Much of this site on the multiphosphoryl transfer protein from Gammaproteobacteria is greasy: valines and isoleucines line its strands, bordered by loops that mix hydrophobic side chains with polar groups. A binder has to cover the nonpolar surface without leaving those polar groups short of partners. The structures and binding effects described here were all computed, and none was measured.

The target sequence: MFQLSVQDIHPGQQAGNKEEAIRQVAAALVSAGNVADGYVNGMLAREQQTSTFLGNGIAIPHGTTDTRDQVLKTGVQVFQFPQGVTWGEGQTAYVAIGIAASSDEHLGLLRQLTPRAER

The starting minibinder, 86 residues long: NNSNITSIGGIPLRIFGKNLAVVIEKMLREQGVPEAKEYRDKLKKIAEKHGTFRVVNLLLKVIVALVDEDPEEAKRLIEDMIEEYQ

In silico complex, binder last:
């Protein structure tokens, strides 16, 4: 199970729009080893399906279900935008929580099935 | 230094945690969890009383489970929090 660390928290950030903010978050997910480079395309596509703004100044950008195979390690990257980022009509995000999620069962099974570990 | 986290960009952990509880309610409703409002209310009380980095981290784990579309894991994590912070 993931555990948030200080390296996963990015205060004092600025973005001119939602798309720019998502790209910054995706770059942090890549840098932290959470996702492969192409995950950002899944995040942008997911945002176009329905906004990931969930209220109280918080958006949770994450990828489409069909980009789950690009998640290498479950984790989050928290971006704080003190000036705000417009996320939609009447929606301003002051925090974007980038989420790379894969089933712990799926990841655990793959790691536990390395050659002949059962014996 | 992970041990020194006391706020998220100037937002007290107590306030951030209460906001995460609201986010969790909306996600639970979207995934058909009938207990969503009850869980939100209990999580807000935990965040208000125990504004710690541990509480924030546990709330983020719930959100990760809900992004993974695993509401049963999310419910398990919430029930564990309720038991720990009674």
């Amino acid at each position: 199970m993931f555990q948030l660390s200080v390296q996963d928290i990015h205060p004092g950030q600025q973005a001119g729009n939602k798309e720019e903010a998502i790209r910054q978050v995706a770059a942090a997910l890549v840098s932290a080893g959470n996702v492969a480079d192409g995950y950002v395309n899944g995040m942008l596509a997911r945002e176009q399906q329905t906004s990931t703004f969930l209220g109280n100044g918080i958006a949770i950008p994450h990828g489409t279900t069909d980009t789950r195979d690009q998640v290498l390690k479950t984790g989050v990257q928290v971006f704080q935008f003190p000036q705000g980022v417009t996320w939609g009509e009447g929606q301003t995000a002051y925090v974007a929580i980038g989420i790379a999620a894969s089933s712990d069962e799926h990841l655990g099974l793959l790691r536990q099935l390395t050659p002949r570990a059962e014996r | 230094n992970n041990s020194n986290i006391t706020s998220i960009g100037g937002i007290p952990l107590r306030i951030f945690g209460k906001n995460l509880a609201v986010v969790i309610e909306k996600m639970l409703r979207e995934q058909g969890v009938p207990e969503a409002k009850e869980y939100r209310d209990k999580l807000k009380k935990i965040a208000e009383k125990h504004g710690t980095f541990r509480v924030v981290n546990l709330l983020l784990k719930v959100i990760v489970a809900l992004v993974d579309e695993d509401p049963e894991e999310a419910k398990r994590l919430i029930e564990d929090m309720i038991e720990e912070y009674q």

Residues belong to the binder unless identified as the target's. Each round was compared with the parent, the best design up to that point, and only improvements were carried forward.

## Round 1: L60->F

L60->F left the binder's predicted hold on the target far looser. The leucine, in helix 3, had rested against target strand residue I97, whereas phenylalanine gave no reliable pose. A rigid ring may be too bulky for this spot.

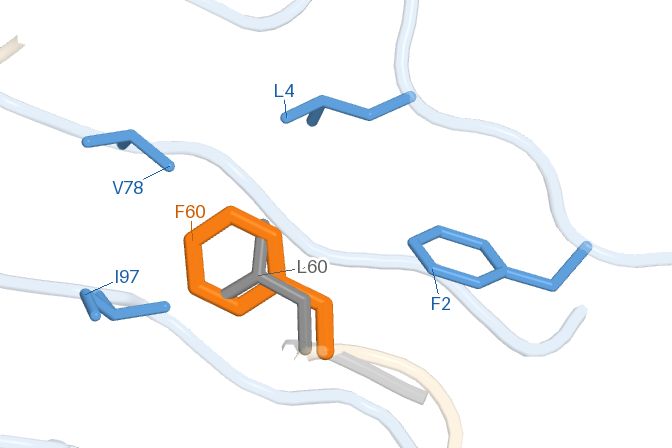
L60->F near target F2, L4, V78 and I97, with the old side chain gray, the new one orange and target residues blue. The close-ups each come from a single predicted structure, whose polar contacts are dashed; the text counts only contacts that most of the models share.

## Round 2: K61->Q

Upon K61->Q, the modelled complex formed more readily. Glutamine kept this helix 3 position against target M1 and F2 and added a hydrogen bond to the F2 backbone. Its neutral amide probably suits the exposed backbone of that loop. This design became the parent.

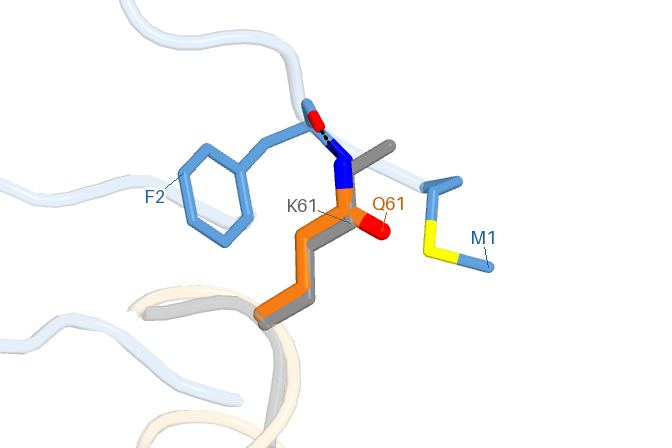
K61->Q beside target M1 and F2.

## Round 3: K26->M

Once K26->M was introduced in helix 1, the design became a much weaker predicted binder. Methionine touched target L54 just as lysine had. N57 gained contact with target Q3, but N19 lost both its packing and its hydrogen bond with target N56. Removing the charge may have unsettled the helix.

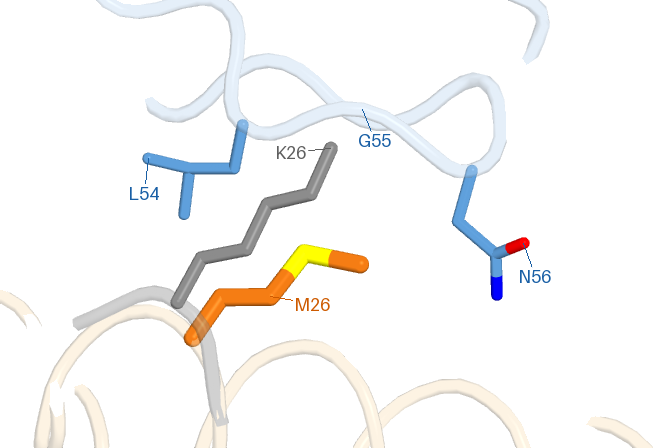
K26->M with target L54, G55 and N56.

## Round 4: H50->Y/D68->M

H50->Y/D68->M made the computed hold much tighter. Position 50, in helix 2, had no lasting target contact before or after. In helix 3, D68 had formed a salt bridge with target R68, hydrogen bonded to R68 and S103, and touched S102. Methionine traded these for packing against target R68, A101, S103 and H106.

Nonpolar contact may pay better here than polar bonds that compete with water, though neither mutation was tested alone. Both were carried forward.

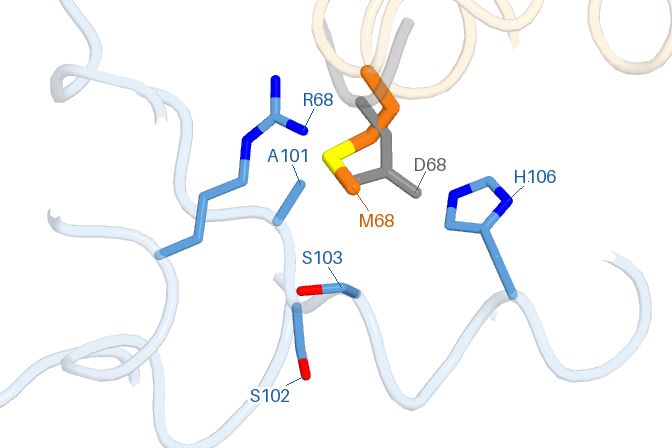
D68->M among target R68, A101, S102, S103 and H106.

## Round 5: V22->N/N57->S

With V22->N/N57->S, the complex was predicted to form more readily. Position 22, in helix 1, stayed against target N56. In helix 3, serine gave up asparagine's hydrogen bond to target Q3 but kept the packing and backbone hydrogen bond with target L4. These contacts do not explain the gain or show which mutation supplied it. The pair joined the parent.

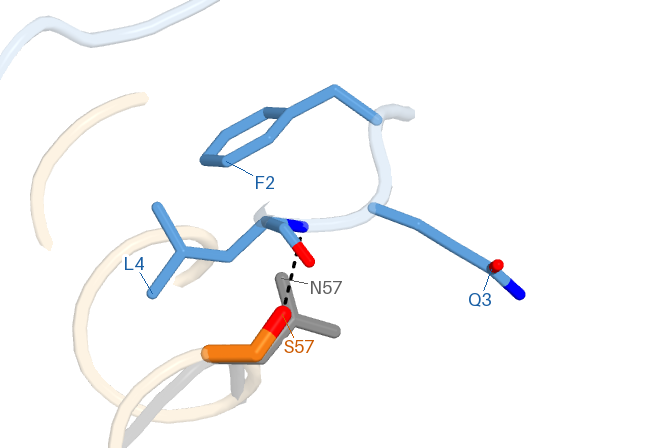
N57->S next to target F2, Q3 and L4.

## Round 6: F16->Y

F16->Y produced a far weaker binder in the model. Either ring reached from helix 1 to target V95. N22 gained a hydrogen bond to target N56, while I8 lost touch with target Q80. The added hydroxyl may be costly to bury against a hydrophobic strand.

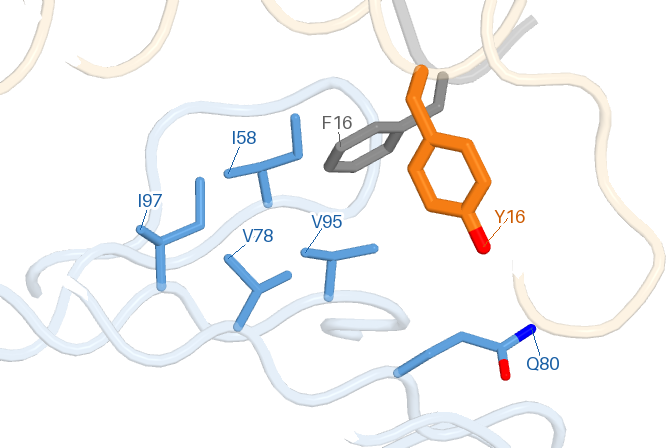
F16->Y with target I58, V78, Q80, V95 and I97.

## Round 7: I8->Y/V67->M

I8->Y/V67->M greatly loosened the predicted hold. Loop residue I8 had lain against target I9 and Q80. V67, in helix 3, had contacted target H62 and I99 and hydrogen bonded through its backbone to target R68. The mutant had no dependable pose, and either larger side chain could have crowded the interface.

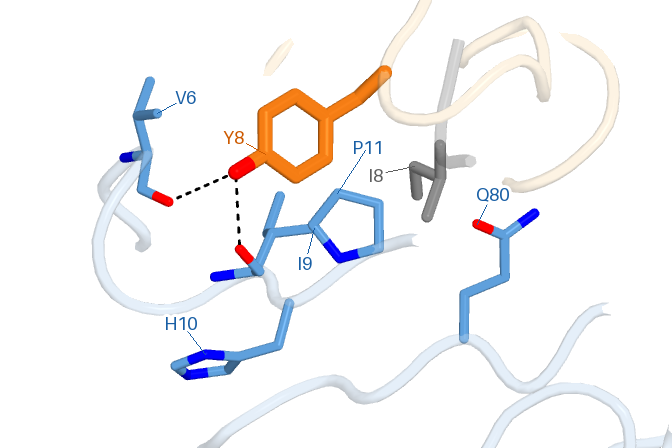
I8->Y near target V6, I9, H10, P11 and Q80.

## Round 8: K26->Y

Upon K26->Y, the computed complex formed far less readily. Contact with target L54 persisted, and N2 even gained a hydrogen bond to the backbone of target V6, so the contacts leave the drop unexplained. Since methionine also fared badly here, lysine's charge may matter.

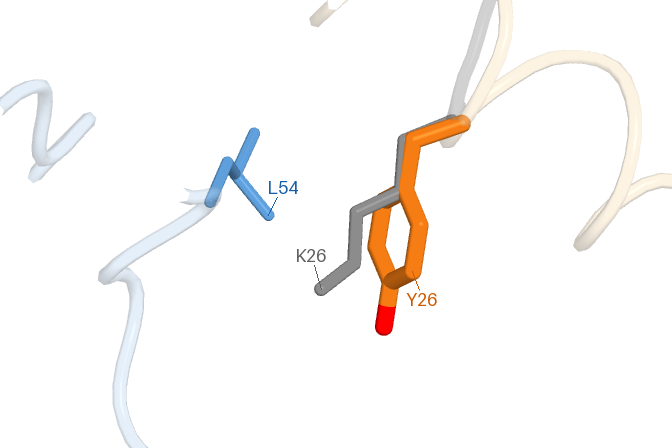
K26->Y beside target L54.

## Round 9: V23->I/Q61->I

Once V23->I/Q61->I was introduced, the design was expected to bind much more weakly. Position 23, in helix 1, still met target L54 and I58. I61 touched target F2 and L110 but lost M1 and the hydrogen bond to F2, which its side chain cannot make.

The pose shifted: N2 gained a hydrogen bond to target L4, while I8, N22 and F53 let go of target Q80, N56 and I9, respectively. Either mutation could have caused the move.

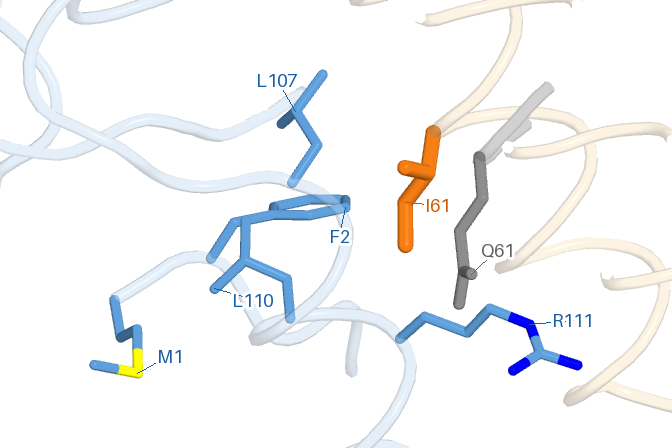
Q61->I with target M1, F2, L107, L110 and R111.

## Round 10: M27->Y/Q61->D

M27->Y/Q61->D left the modelled hold far looser, with no trustworthy pose. M27 had reached from helix 1 to target L54 and I60, while Q61 had engaged target M1 and F2. Tyrosine is stiffer than methionine, and aspartate is shorter than glutamine and lacks its hydrogen bond donor, so both are plausible causes.

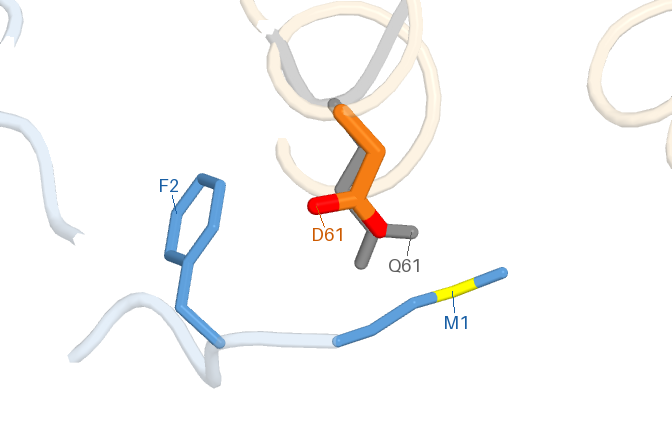
Q61->D beside target M1 and F2.

## Round 11: V64->A

After V64->A, the complex was predicted to form much less readily. Valine in helix 3 had sat against target F2, whereas alanine only grazed target F2, I99 and A101. I8 also lost target Q80. The smaller side chain probably left a hydrophobic hollow underfilled.

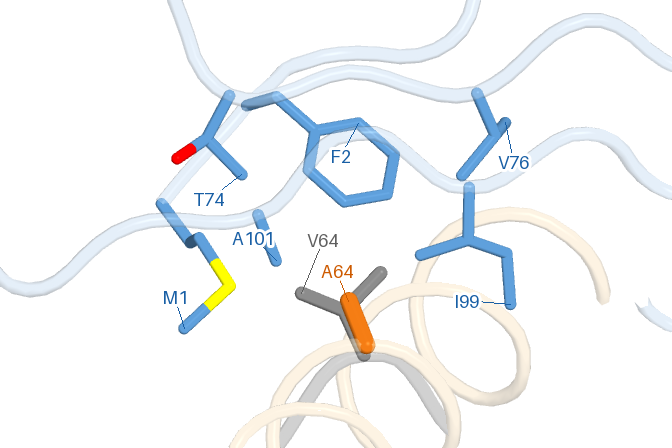
V64->A among target M1, F2, T74, V76, I99 and A101.

## Round 12: G9->M/S57->I

G9->M/S57->I yielded a much weaker predicted binder. In the loop, methionine kept glycine's backbone hydrogen bond to target Q80 and added packing on target I9, P11, V78 and Q80. I57 still touched target L4 but lost the hydrogen bond to it. Meanwhile I8, F53 and L60 lost target Q80, S5 and L4, respectively, suggesting that the added bulk disturbed the surrounding fit.

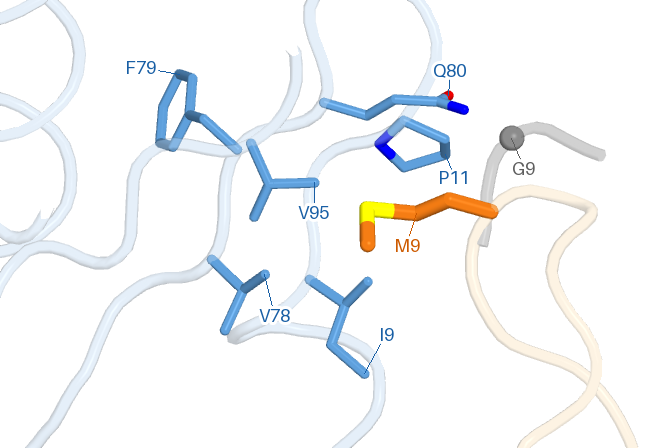
G9->M near target I9, P11, V78, F79, Q80 and V95.

## Round 13: I11->V

I11->V left the computed hold about as it was. This loop isoleucine had only brushed target Q80 and V95, and valine still brushed Q80. Trimming such a marginal contact apparently cost little, and the parent stayed unchanged.

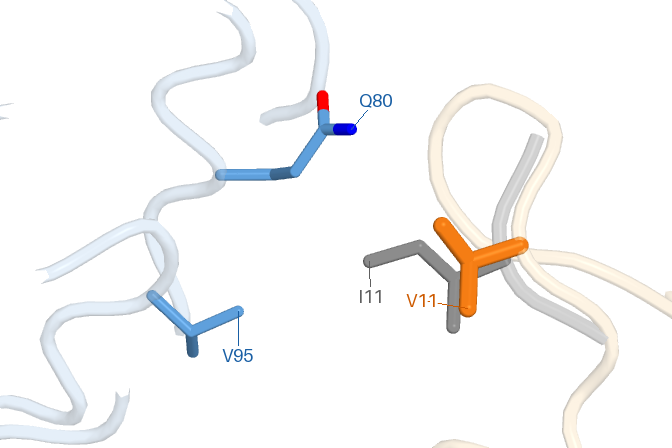
I11->V with target Q80 and V95.

## Round 14: M68->V

Upon M68->V, the modelled complex formed about as readily. In this parent, methionine lay against target R68 and A101. Valine kept R68 and swapped A101 for target L107, while N1 picked up target Q3. The position seems to accept nonpolar side chains of different shapes. Methionine was retained.

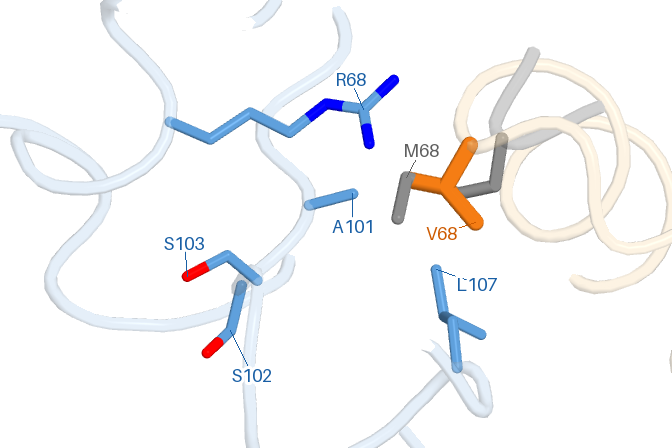
M68->V among target R68, A101, S102, S103 and L107.

## Round 15: G9->D/I11->E

Once G9->D/I11->E was introduced, predicted binding became far weaker. Neither acidic residue held a lasting target contact. Gone were G9's hydrogen bond to target Q80, I11's light contacts, and I8's packing on target I9 and Q80. The charges may have favored water over the largely nonpolar strands, drawing the loop away.

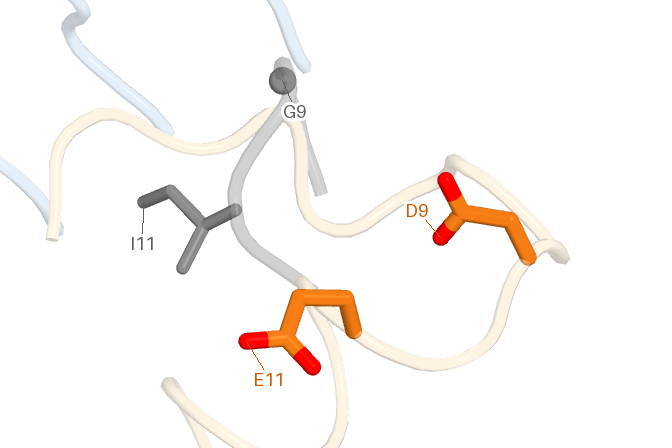
G9->D/I11->E, with the old binder laid onto the new pose and no target residue close enough to be drawn.

## Round 16: M27->Y/V56->A

M27->Y/V56->A made the predicted hold much looser, and no credible pose emerged. M27 had covered target L54 and I60, while V56 in helix 3 had only skimmed target L4. Both designs with Y27 lost a reliable pose, which casts suspicion on the tyrosine, although it was never tested alone.

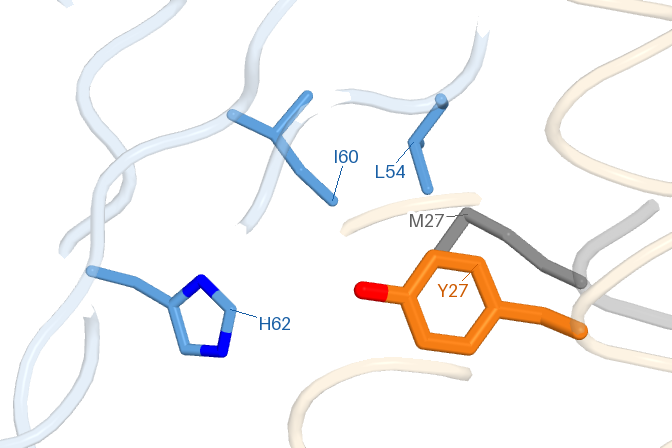
M27->Y near target L54, I60 and H62.

## Round 17: N22->K

With N22->K, the computed complex formed about as readily as before. Lysine rested against target N56, as asparagine had, perhaps leaving its charged tip in water. The parent kept asparagine.

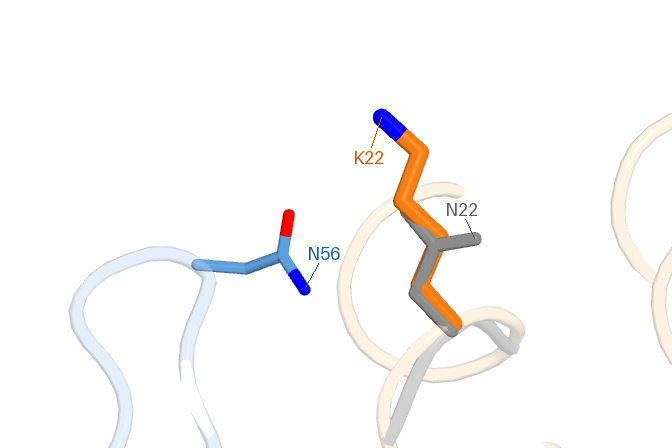
N22->K beside target N56.

## Round 18: I8->V/L60->E

I8->V/L60->E gave a far weaker modelled binder. V8 lost target I9 and only grazed target V78 and Q80. E60 replaced leucine's packing on target L4 and I97 with glancing contacts to target F2, L4, V76, V78 and I97. New contacts from M68 and D70 to target H106, including a hydrogen bond from D70, did not compensate. A carboxylate among so many hydrophobic residues is probably costly, though the shorter V8 may share the blame.

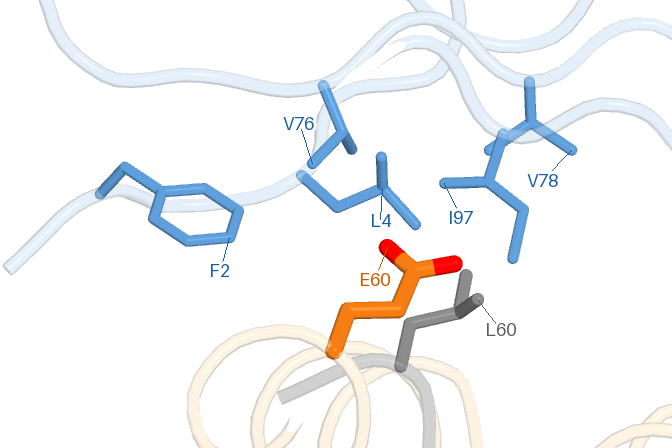
L60->E among target F2, L4, V76, V78 and I97.

## Round 19: G9->S/N19->F

G9->S/N19->F left the predicted hold far looser. Serine touched target P11 and hydrogen bonded to target Q80, in place of glycine's backbone bond. Position 19, in helix 1, stayed against target N56, to which N22 gained a hydrogen bond. However, I8 lost target Q80 and V67 lost its backbone bond to target R68. The loop may need glycine's flexibility, but every replacement of G9 came with a second mutation.

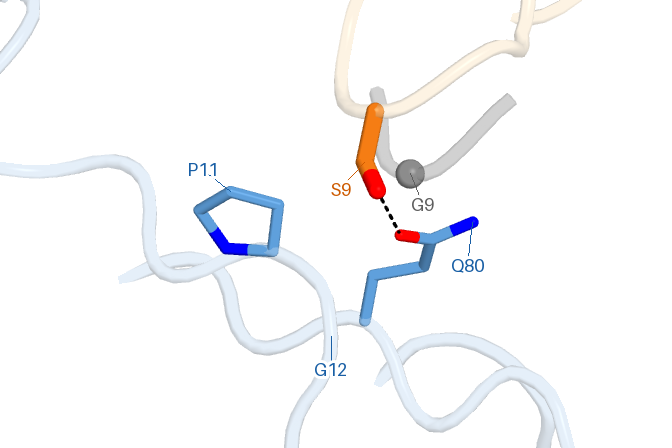
G9->S near target P11, G12 and Q80.

## What this target wants

The best design came from round 5 and carried V22->N/H50->Y/N57->S/K61->Q/D68->M. It had a confidently modelled interface and was predicted to bind far better than the starting design.

Its sequence: NNSNITSIGGIPLRIFGKNLANVIEKMLREQGVPEAKEYRDKLKKIAEKYGTFRVVSLLLQVIVALVMEDPEEAKRLIEDMIEEYQ

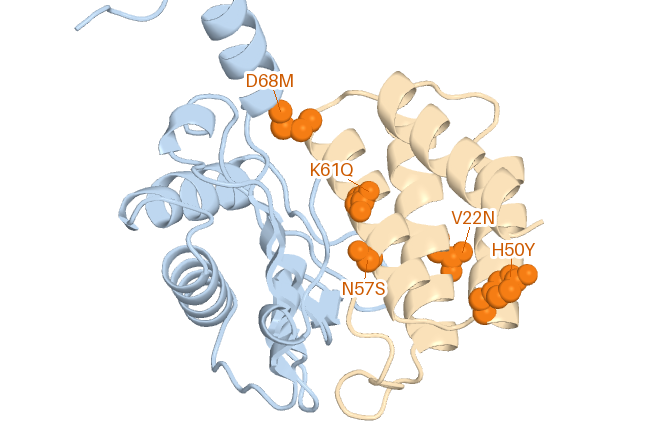
The final complex, with the target pale blue, the binder pale orange and side chains that differ from the start as orange spheres.

The predictions favor a closely fitted hydrophobic center. F16 covers target V95, V23 and M27 meet the target's L54 loop, and F53, L60, V64 and V67 span its N-terminal segment and adjoining strands. Size and polarity both seem to matter: a ring at 60, alanine at 64 and an added hydroxyl at 16 each sharply weakened predicted binding on their own.

Around that center, the models favor polar side chains that reach the target's backbone, with Q61 bonding to target F2 and S57 to target L4. They also favor keeping lysine at 26. Position 68 accepts methionine or valine, 22 asparagine or lysine, and 11 isoleucine or valine.

On the less certain evidence of paired mutations, the predictions favor keeping I8 and G9 against the target's I9 and Q80, and avoiding tyrosine at 27 and acidic residues at 9, 11, 60 and 61.